# Minibinder mutations against an Actinomycetes DUF3870 protein

The target was a DUF3870 domain-containing protein from Actinomycetes.

Target sequence: MGREIIVTGYAKMPTGTMVRALYGTLAMGARVDIETHTIIEGWASLFAPQTQKWVSELLTGRNLMSDDTEFVDRIQRDYWGSAQGAICQCYRDMVRRYRETYARQEAGSTSQHGSTPATQTGDESPMP

Starting binder sequence: SARARLRKQLAFTKAQAREEGVTGEEAREPMVRNLYYFMRALFGPDNVTKESARRVFEELLAE

Folding the sequences together gives this model.
């Protein structure tokens, strides 16, 4: 078994009939093999159980370092629900976070890198 | 705070249940499940069970 990590992504998700003050947060997470960059297990905080299961299945096996567009293409093509944009946004946020965090970890693990403060600002606020 | 985020998430999923026409007792399990997956992202999947998510759900409702 390779080394596994958890990475997350977030996006705003409106309720369709709610005023802007009740935007929710769609949360996505994945257990990833960092040696292959592939998702072993993914999940999202979607309300409908069949949608959550389907999205989880689409996440499995995705490579977060490749130019693989299949997840976004499948959601845009085959999921005509109001959460379509949020799901794609959530996935893109997770890919970005994975790549940024992976790069930071690699820089910190080299024997040449003595600096402790990362370039990460810590300013990523959850969307209320 | 994490508690405030969970409170907001609960309010959001209540609105989702209403939009889907799921109310009353029928809405409890879908809302607990939504909170569970949200908490898995927030705290890590190995630190959250469906039972602990249900407990948090009940605590938030009692507030």
């Amino acid at each position: 078994m390779g080394r596994e990590i958890i990475v997350t992504g977030y996006a705003k998700m409106p309720t369709g009939t709610m005023v802007r003050a009740l935007y929710g947060t769609l949360a996505m997470g994945a257990r990833v093999d960092i040696e292959t960059h592939t998702i072993i297990e993914g999940w999202a905080s979607l309300f409908a159980p069949q949608t959550q299961k389907w999205v989880s299945e689409l996440l499995t096996g995705r490579n977060l370092m490749s130019d693989d567009t299949e997840f976004v293409d499948r959601i845009q093509r085959d999921y005509w629900g109001s959460a379509q944009g949020a799901i794609c946004q959530c996935y893109r946020d997770m890919v970005r976070r994975y790549r940024e965090t992976y790069a930071r970890q690699e820089a910190g693990s080299t024997s040449q890198h003595g600096s402790t403060p990362a370039t990460q600002t810590g300013d990523e606020s959850p969307m209320p | 705070s994490a508690r405030a985020r969970l409170r907001k998430q609960l309010a959001f999923t209540k609105a989702q249940a209403r939009e889907e026409g799921v109310t009353g007792e029928e809405a409890r399990e879908p809302m607990v499940r939504n909170l569970y997956y949200f908490m898995r992202a927030l705290f890590g999947p190995d630190n959250v069970t469906k039972e602990s998510a249900r407990r948090v759900f009940e605590e938030l409702l009692a507030e």

All structures and binding outcomes described here were predicted by computation, and none was measured.

## 1. Asn34 to Ser

With Asn34 changed to Ser, predicted binding was far better, and this candidate replaced the starting design as the reference. Both side chains, on the binder's second helix, hydrogen-bonded to the backbone of target Ser45. Serine plausibly supplied that bond with less bulk, letting the binder settle differently: binder Arg5 now reached target Tyr10, and binder Lys8 formed a backbone-to-backbone hydrogen bond with target Thr25.

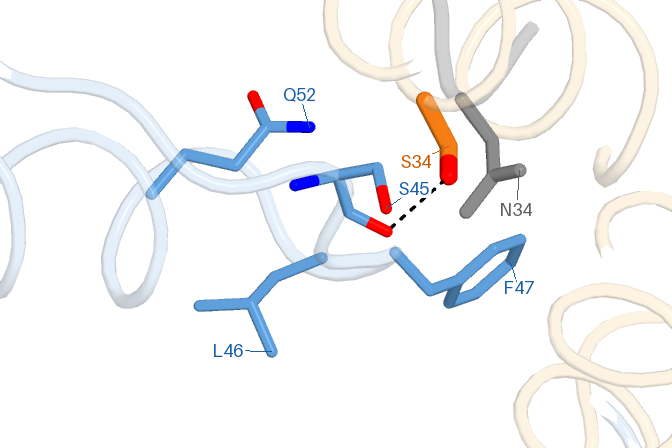
Asn34 (gray) to Ser (orange), with target Ser45, Leu46, Phe47 and Gln52 in blue. In every panel, a dashed line is a polar contact in that particular model; the text counts only contacts that most of the models share.

## 2. Pro30 to Ala

The modelled interface after Pro30 to Ala was plausibly less stable, and the reference stood. Either residue, in the second helix, lay against target Phe47. The differences arose in the first helix, where the binder's new contacts with target Tyr10 and Thr25 lapsed and several starting contacts returned. Any cost therefore seemed indirect.

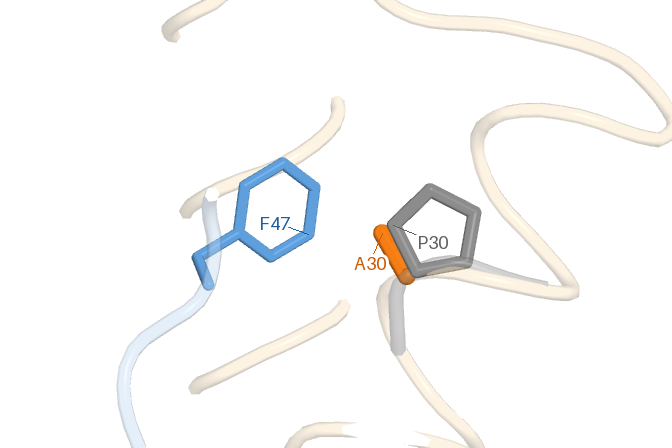
Pro30 to Ala beside target Phe47.

## 3. Phe12 to Leu

Predicted affinity following Phe12 to Leu turned out far lower, so phenylalanine stayed. Its ring projected from the first helix onto target Met13, Gly24, Thr25, Leu26 and Leu46, of which leucine kept only Met13 and Gly24. Although hydrophobic, leucine probably lacked the reach and broad face needed to fill this largely nonpolar site.

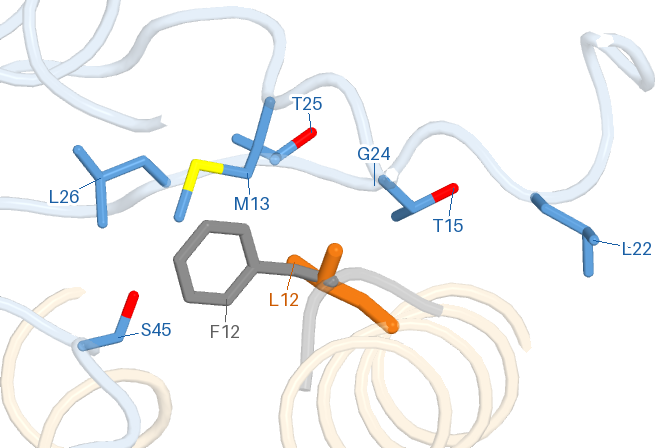
Phe12 to Leu among target Met13, Gly24, Thr25 and Leu26.

## 4. Arg33 to Asn

Arg33 to Asn counted as roughly neutral for predicted binding and was not adopted. The long arginine on the second helix had rested against target Gln52, whereas asparagine only grazed target Leu46, Pro49 and Gln52. Binder Thr13 meanwhile gained contact with target Phe47. Neither the arginine's length nor its charge appeared essential.

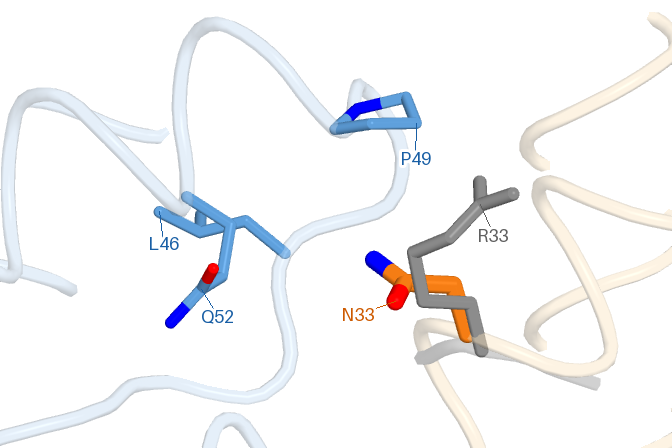
Arg33 to Asn near target Leu46, Pro49 and Gln52.

## 5. Gln9 to Asn

The Gln9 to Asn variant was predicted to bind better and became the reference. Glutamine, on the first helix, had only skimmed target Thr25, while asparagine hydrogen-bonded to target Ser45. Binder Thr13 also met target Phe47, and binder Tyr37 gained a hydrogen bond to target Gln52. The shorter amide may have improved the overall fit, so the gain could not be assigned to any one bond.

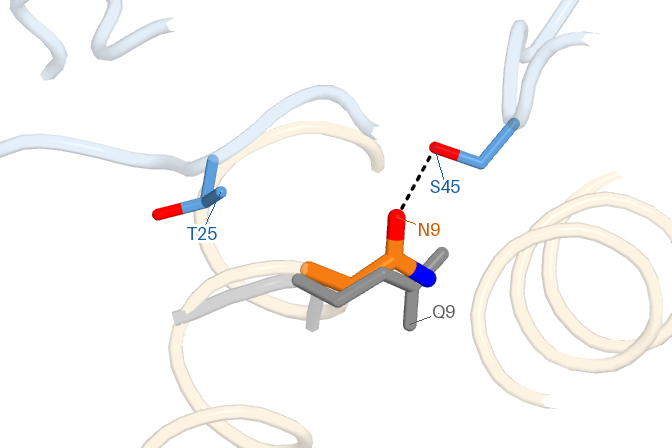
Gln9 to Asn with target Thr25 and Ser45.

## 6. Pro30 to Ala, alongside Asn9

Under Pro30 to Ala, now made in the Asn9 background, computed binding was essentially unaffected, and proline was retained. Alanine again preserved the contact with target Phe47, but this time no other contacts changed. The earlier penalty thus seemed to depend on the surrounding sequence.

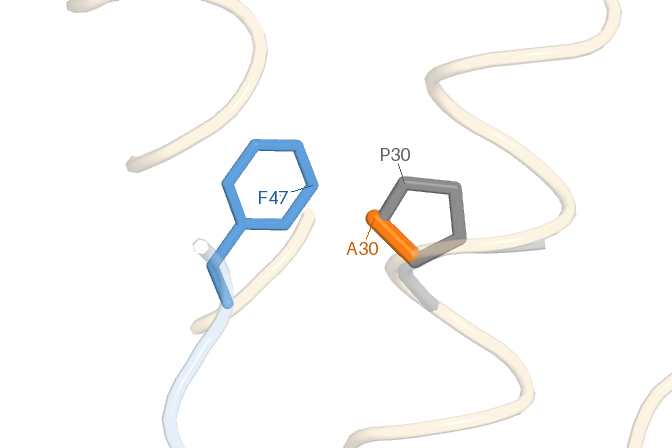
Pro30 to Ala next to target Phe47.

## 7. Arg40 to Tyr

After Arg40 to Tyr, the modelled interface looked far less stable, and the candidate was dropped. Arginine, on the second helix, had formed a salt bridge with target Glu41 while lying against target Trp43. Tyrosine kept only the tryptophan contact. Binder Tyr37 also lost its backbone hydrogen bond to target Trp43, and binder Pro45 left target Ile6 and Trp43, suggesting that the rigid ring disturbed the whole patch.

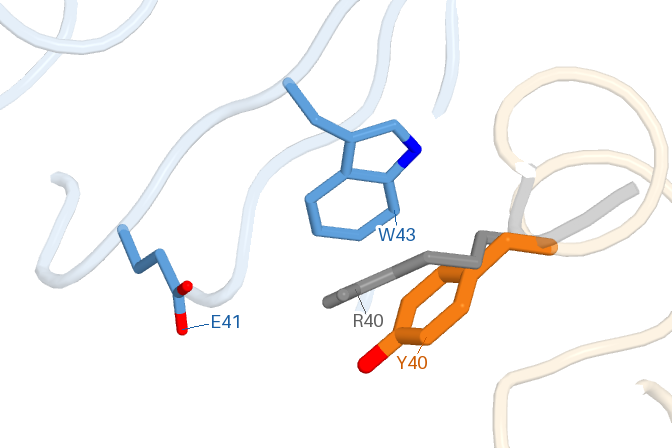
Arg40 to Tyr with target Glu41 and Trp43.

## 8. Gln16 to Met

Computed affinity following Gln16 to Met came out lower, leaving the reference in place. Glutamine, on the first helix, had both touched target Phe47 and hydrogen-bonded to target Ser82. Methionine kept the former contact and added target Met13, but offered no equivalent of the amide's bond. The bond from binder Tyr37 to target Gln52 also vanished. Extra nonpolar contact apparently did not repay the polar losses.

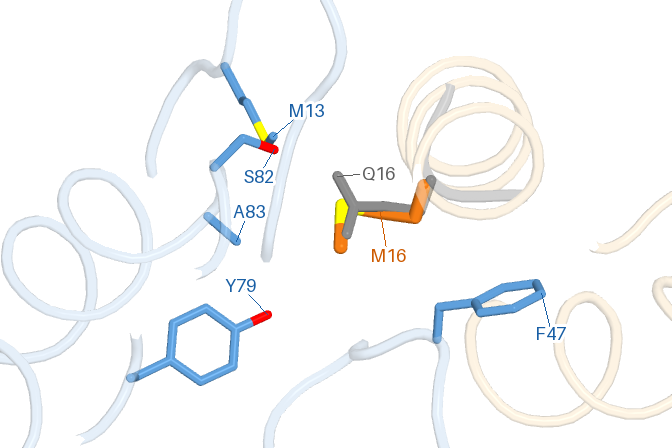
Gln16 to Met among target Met13, Phe47, Tyr79, Ser82 and Ala83.

## 9. Pro45 to Ile

Pro45 to Ile was a loss for predicted binding and was set aside. Both residues, in a binder loop, contacted target Ile6 and Trp43, but with isoleucine the neighbouring binder Asp46 lost its salt bridge to target Arg31. Because proline restricts the backbone, the broken bridge may have been merely a symptom of a less well-ordered loop.

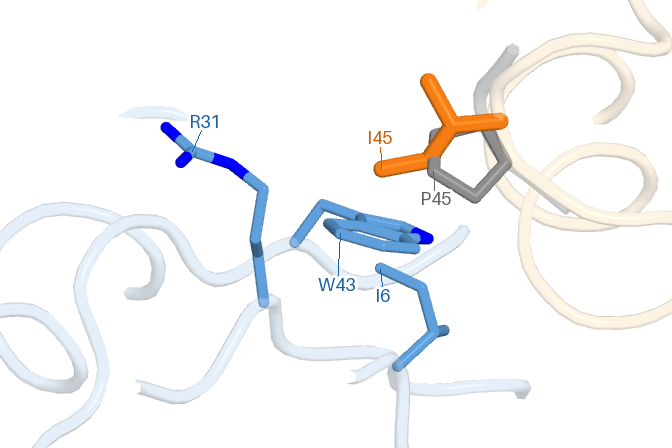
Pro45 to Ile with target Ile6, Arg31 and Trp43.

## 10. Ala41 to Met and Asp46 to Trp

The variant combining Ala41 to Met with Asp46 to Trp was predicted to bind far worse, and neither mutation was kept. On the second helix, alanine had lightly brushed the target, whereas methionine pressed against target Ala27, Met28, Trp43 and Ala44. In the loop, tryptophan gave up the salt bridge to target Arg31 and found no lasting partner. Binder Tyr37 lost its hydrogen bonds to target Trp43 and Gln52. Crowding by methionine was one possible cause, but neither mutation was tested alone.

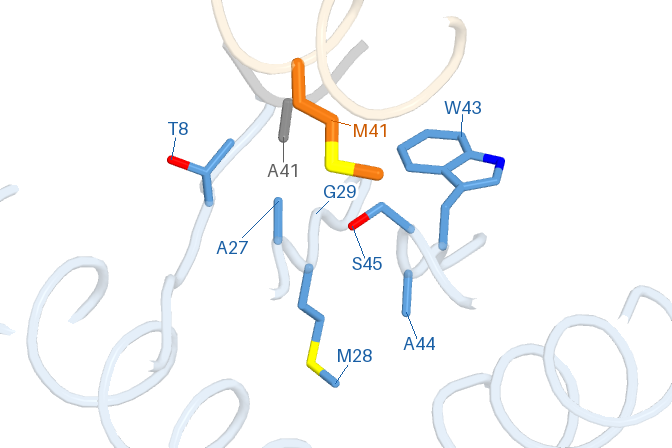
Ala41 to Met facing target Ala27, Met28, Trp43 and Ala44.

## 11. Asp46 to Asn

Under Asp46 to Asn, predicted binding was about the same, and aspartate remained. The neutral amide lost the loop's salt bridge to target Arg31 and made no persistent contact in its place. That ion pair therefore seemed dispensable, and its loss alone was unlikely to explain the two preceding outcomes.

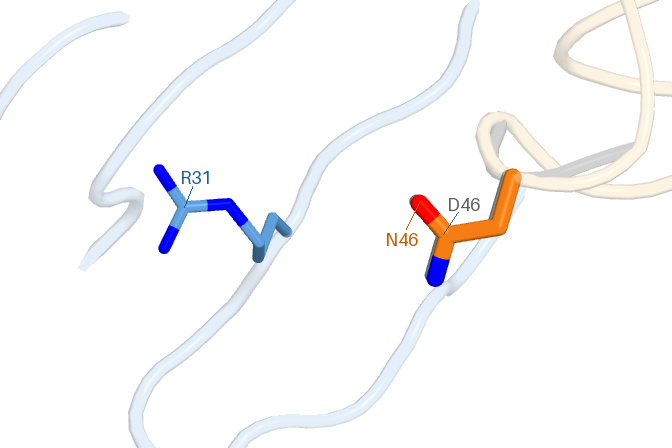
Asp46 to Asn near target Arg31.

## 12. Ala11 to Ile

The modelled interface after Ala11 to Ile was plausibly as stable as before, so the reference held. Alanine, on the first helix, had scarcely reached the target, while isoleucine lay against target Thr15, Leu22, Tyr23 and Gly24. Losses elsewhere may have offset this added surface, among them the hydrogen bonds from binder Asn9 to target Ser45 and from binder Tyr37 to target Gln52.

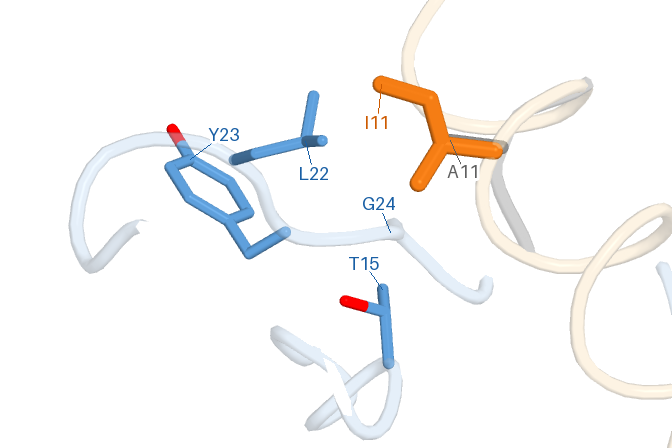
Ala11 to Ile beside target Thr15, Leu22, Tyr23 and Gly24.

## 13. Met31 to Arg and Arg33 to Asn

Predicted affinity following Met31 to Arg together with Arg33 to Asn turned out higher, and both mutations entered the reference. On the second helix, binder Arg31 lay against target Phe47 as methionine had, while Asn33 gave up target Gln52 and only grazed target Pro49. Binder Lys8 gained contact with target Thr25, although the bond from binder Asn9 to target Ser45 disappeared.

A positive charge beside an aromatic ring can be favorable, and Arg33 to Asn had been neutral earlier, which hinted at a role for the new arginine. That earlier test used a different reference, however, so the credit remained with the pair.

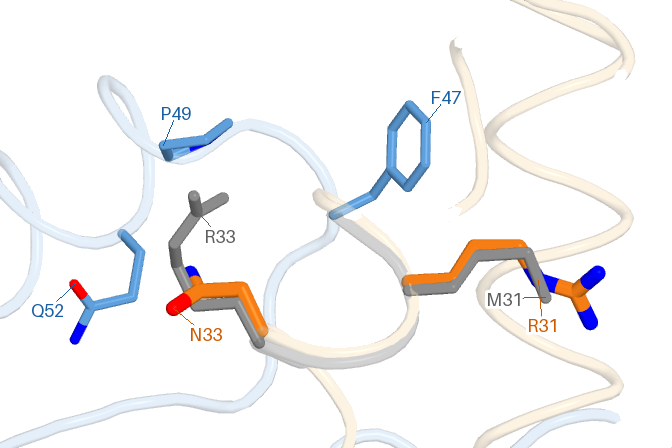
Met31 to Arg and Arg33 to Asn with target Phe47, Pro49 and Gln52.

## 14. Glu19 to Asp

Glu19 to Asp rated as about neutral for computed binding and was not carried forward. Either carboxylate, on the first helix, hydrogen-bonded to target Ser82. The position evidently tolerated a shorter side chain with the same chemistry.

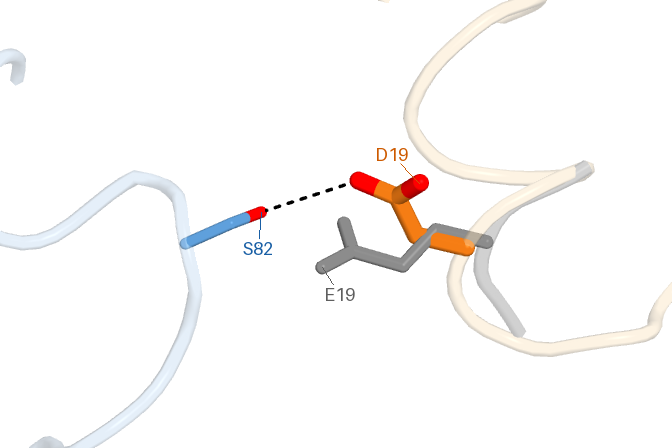
Glu19 to Asp beside target Ser82.

## 15. Arg5 to Tyr and Phe12 to Pro

The variant carrying Arg5 to Tyr and Phe12 to Pro was expected to bind far worse and was discarded. The binder shifted on the target, and its residue 5 exchanged target Tyr10 for Ser125 and Met127 near the target's C-terminus. Proline touched only target Tyr23 and Gly24, abandoning target Met13, Leu26, Leu46 and Ala83. It removed the aromatic ring and may also have distorted the first helix, though its effect could not be separated from the tyrosine's.

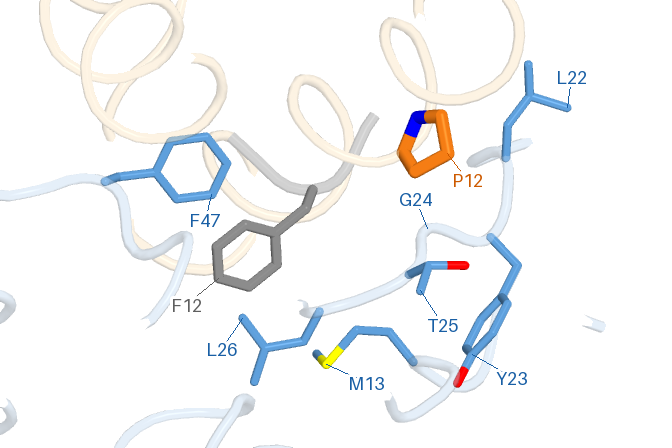
Phe12 to Pro among target Met13, Tyr23, Gly24 and Leu26.

## 16. Thr13 to Ile and Ser34 to Leu

Under Thr13 to Ile plus Ser34 to Leu, predicted binding was far worse, and the reference stood. Threonine had contacted target Phe47, and serine had bonded to the backbone of target Ser45. The candidate could not be placed reliably on the target, so no new contacts were available to explain the result. A bulky leucine unable to make serine's bond was a reasonable suspect, but isoleucine may have contributed.

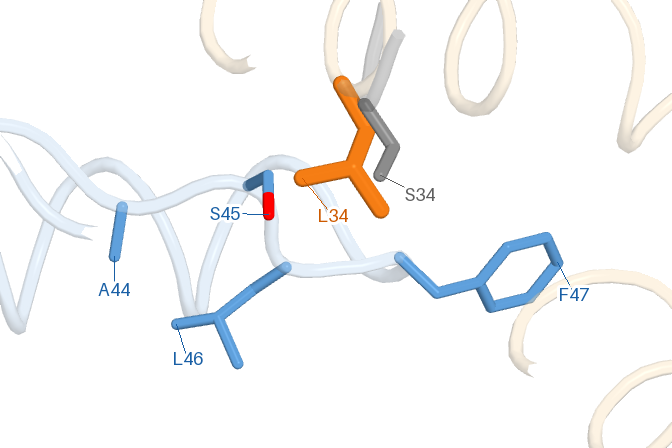
Ser34 to Leu, overlaid on the reference's pose, with target Ala44, Ser45, Leu46 and Phe47.

## 17. Thr13 to Ser

After Thr13 to Ser, the modelled interface appeared about as stable as before, and threonine was kept. Removing the methyl group left this first-helix residue only faintly in touch with target Phe47, while binder Phe38 gained contact with target Tyr10. The methyl probably mattered little where several other binder residues already surrounded target Phe47.

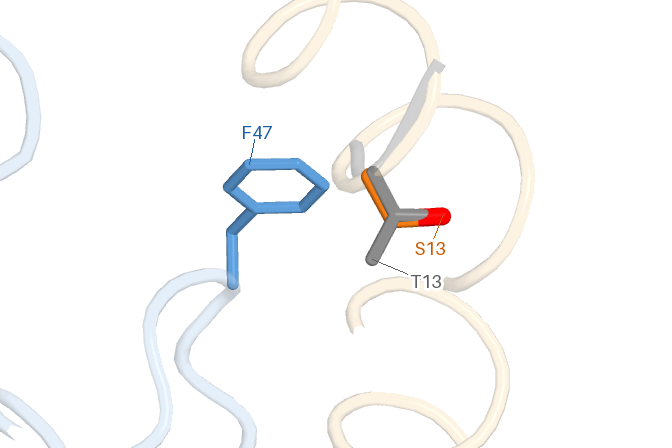
Thr13 to Ser beside target Phe47.

## 18. Arg40 to Lys

Computed affinity following Arg40 to Lys was essentially unchanged, and arginine stayed. Lysine still lay against target Trp43 but made no salt bridge with target Glu41. The bridge thus seemed optional, suggesting that tyrosine's large penalty here owed more to disruption around target Trp43, or perhaps to the loss of positive charge.

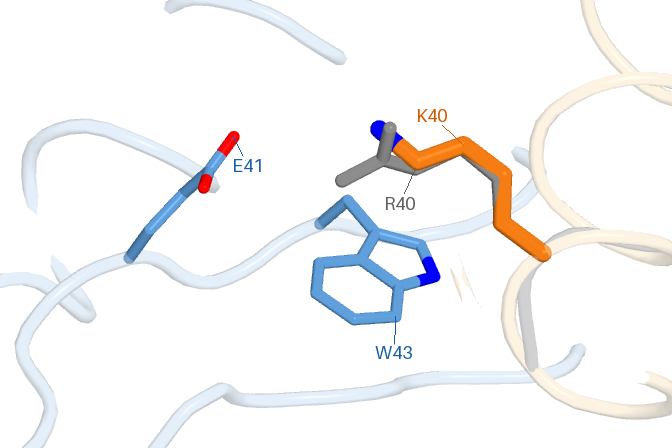
Arg40 to Lys with target Glu41 and Trp43.

## The final design and the target's preferences

The best design was candidate 13, which carried Gln9 to Asn, Met31 to Arg, Arg33 to Asn and Asn34 to Ser. It was predicted to bind far better than the starting design, with a confidently modelled interface.

Final binder sequence: SARARLRKNLAFTKAQAREEGVTGEEAREPRVNSLYYFMRALFGPDNVTKESARRVFEELLAE

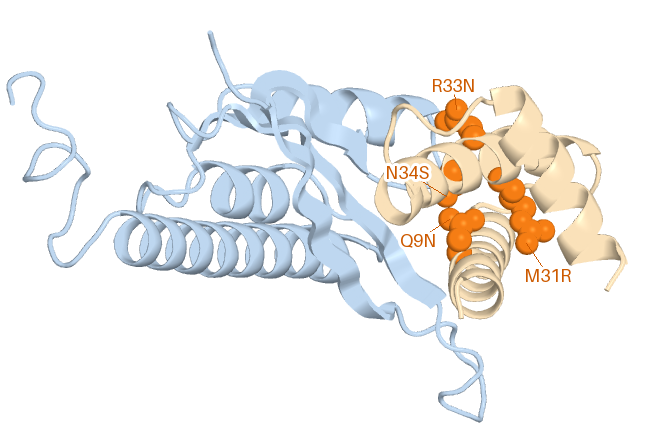
The final complex, with the target pale blue, the binder pale orange and side chains that differ from the start as orange spheres.

The predictions favored a large aromatic side chain at binder position 12, against target Met13, Leu26 and Leu46, and a small hydrogen-bonding one at position 34, facing the backbone of target Ser45. They preferred the shorter amide at binder position 9, glutamine at 16 to span target Phe47 and Ser82, and arginine at 31 paired with asparagine at 33. Around target Trp43, they favored an undisturbed binder Tyr37, a long, flexible, positive side chain at 40 and proline at 45.

The salt bridges to target Arg31 and Glu41 each appeared expendable, and added bulk at binder position 11 brought no clear benefit. The changes to avoid, on these predictions, were leucine at binder position 12, methionine at 16, tyrosine at 40 and isoleucine at 45. Proline at 12 and large hydrophobic residues at 34 or 41 were also suspect, although each was tested only with a second mutation.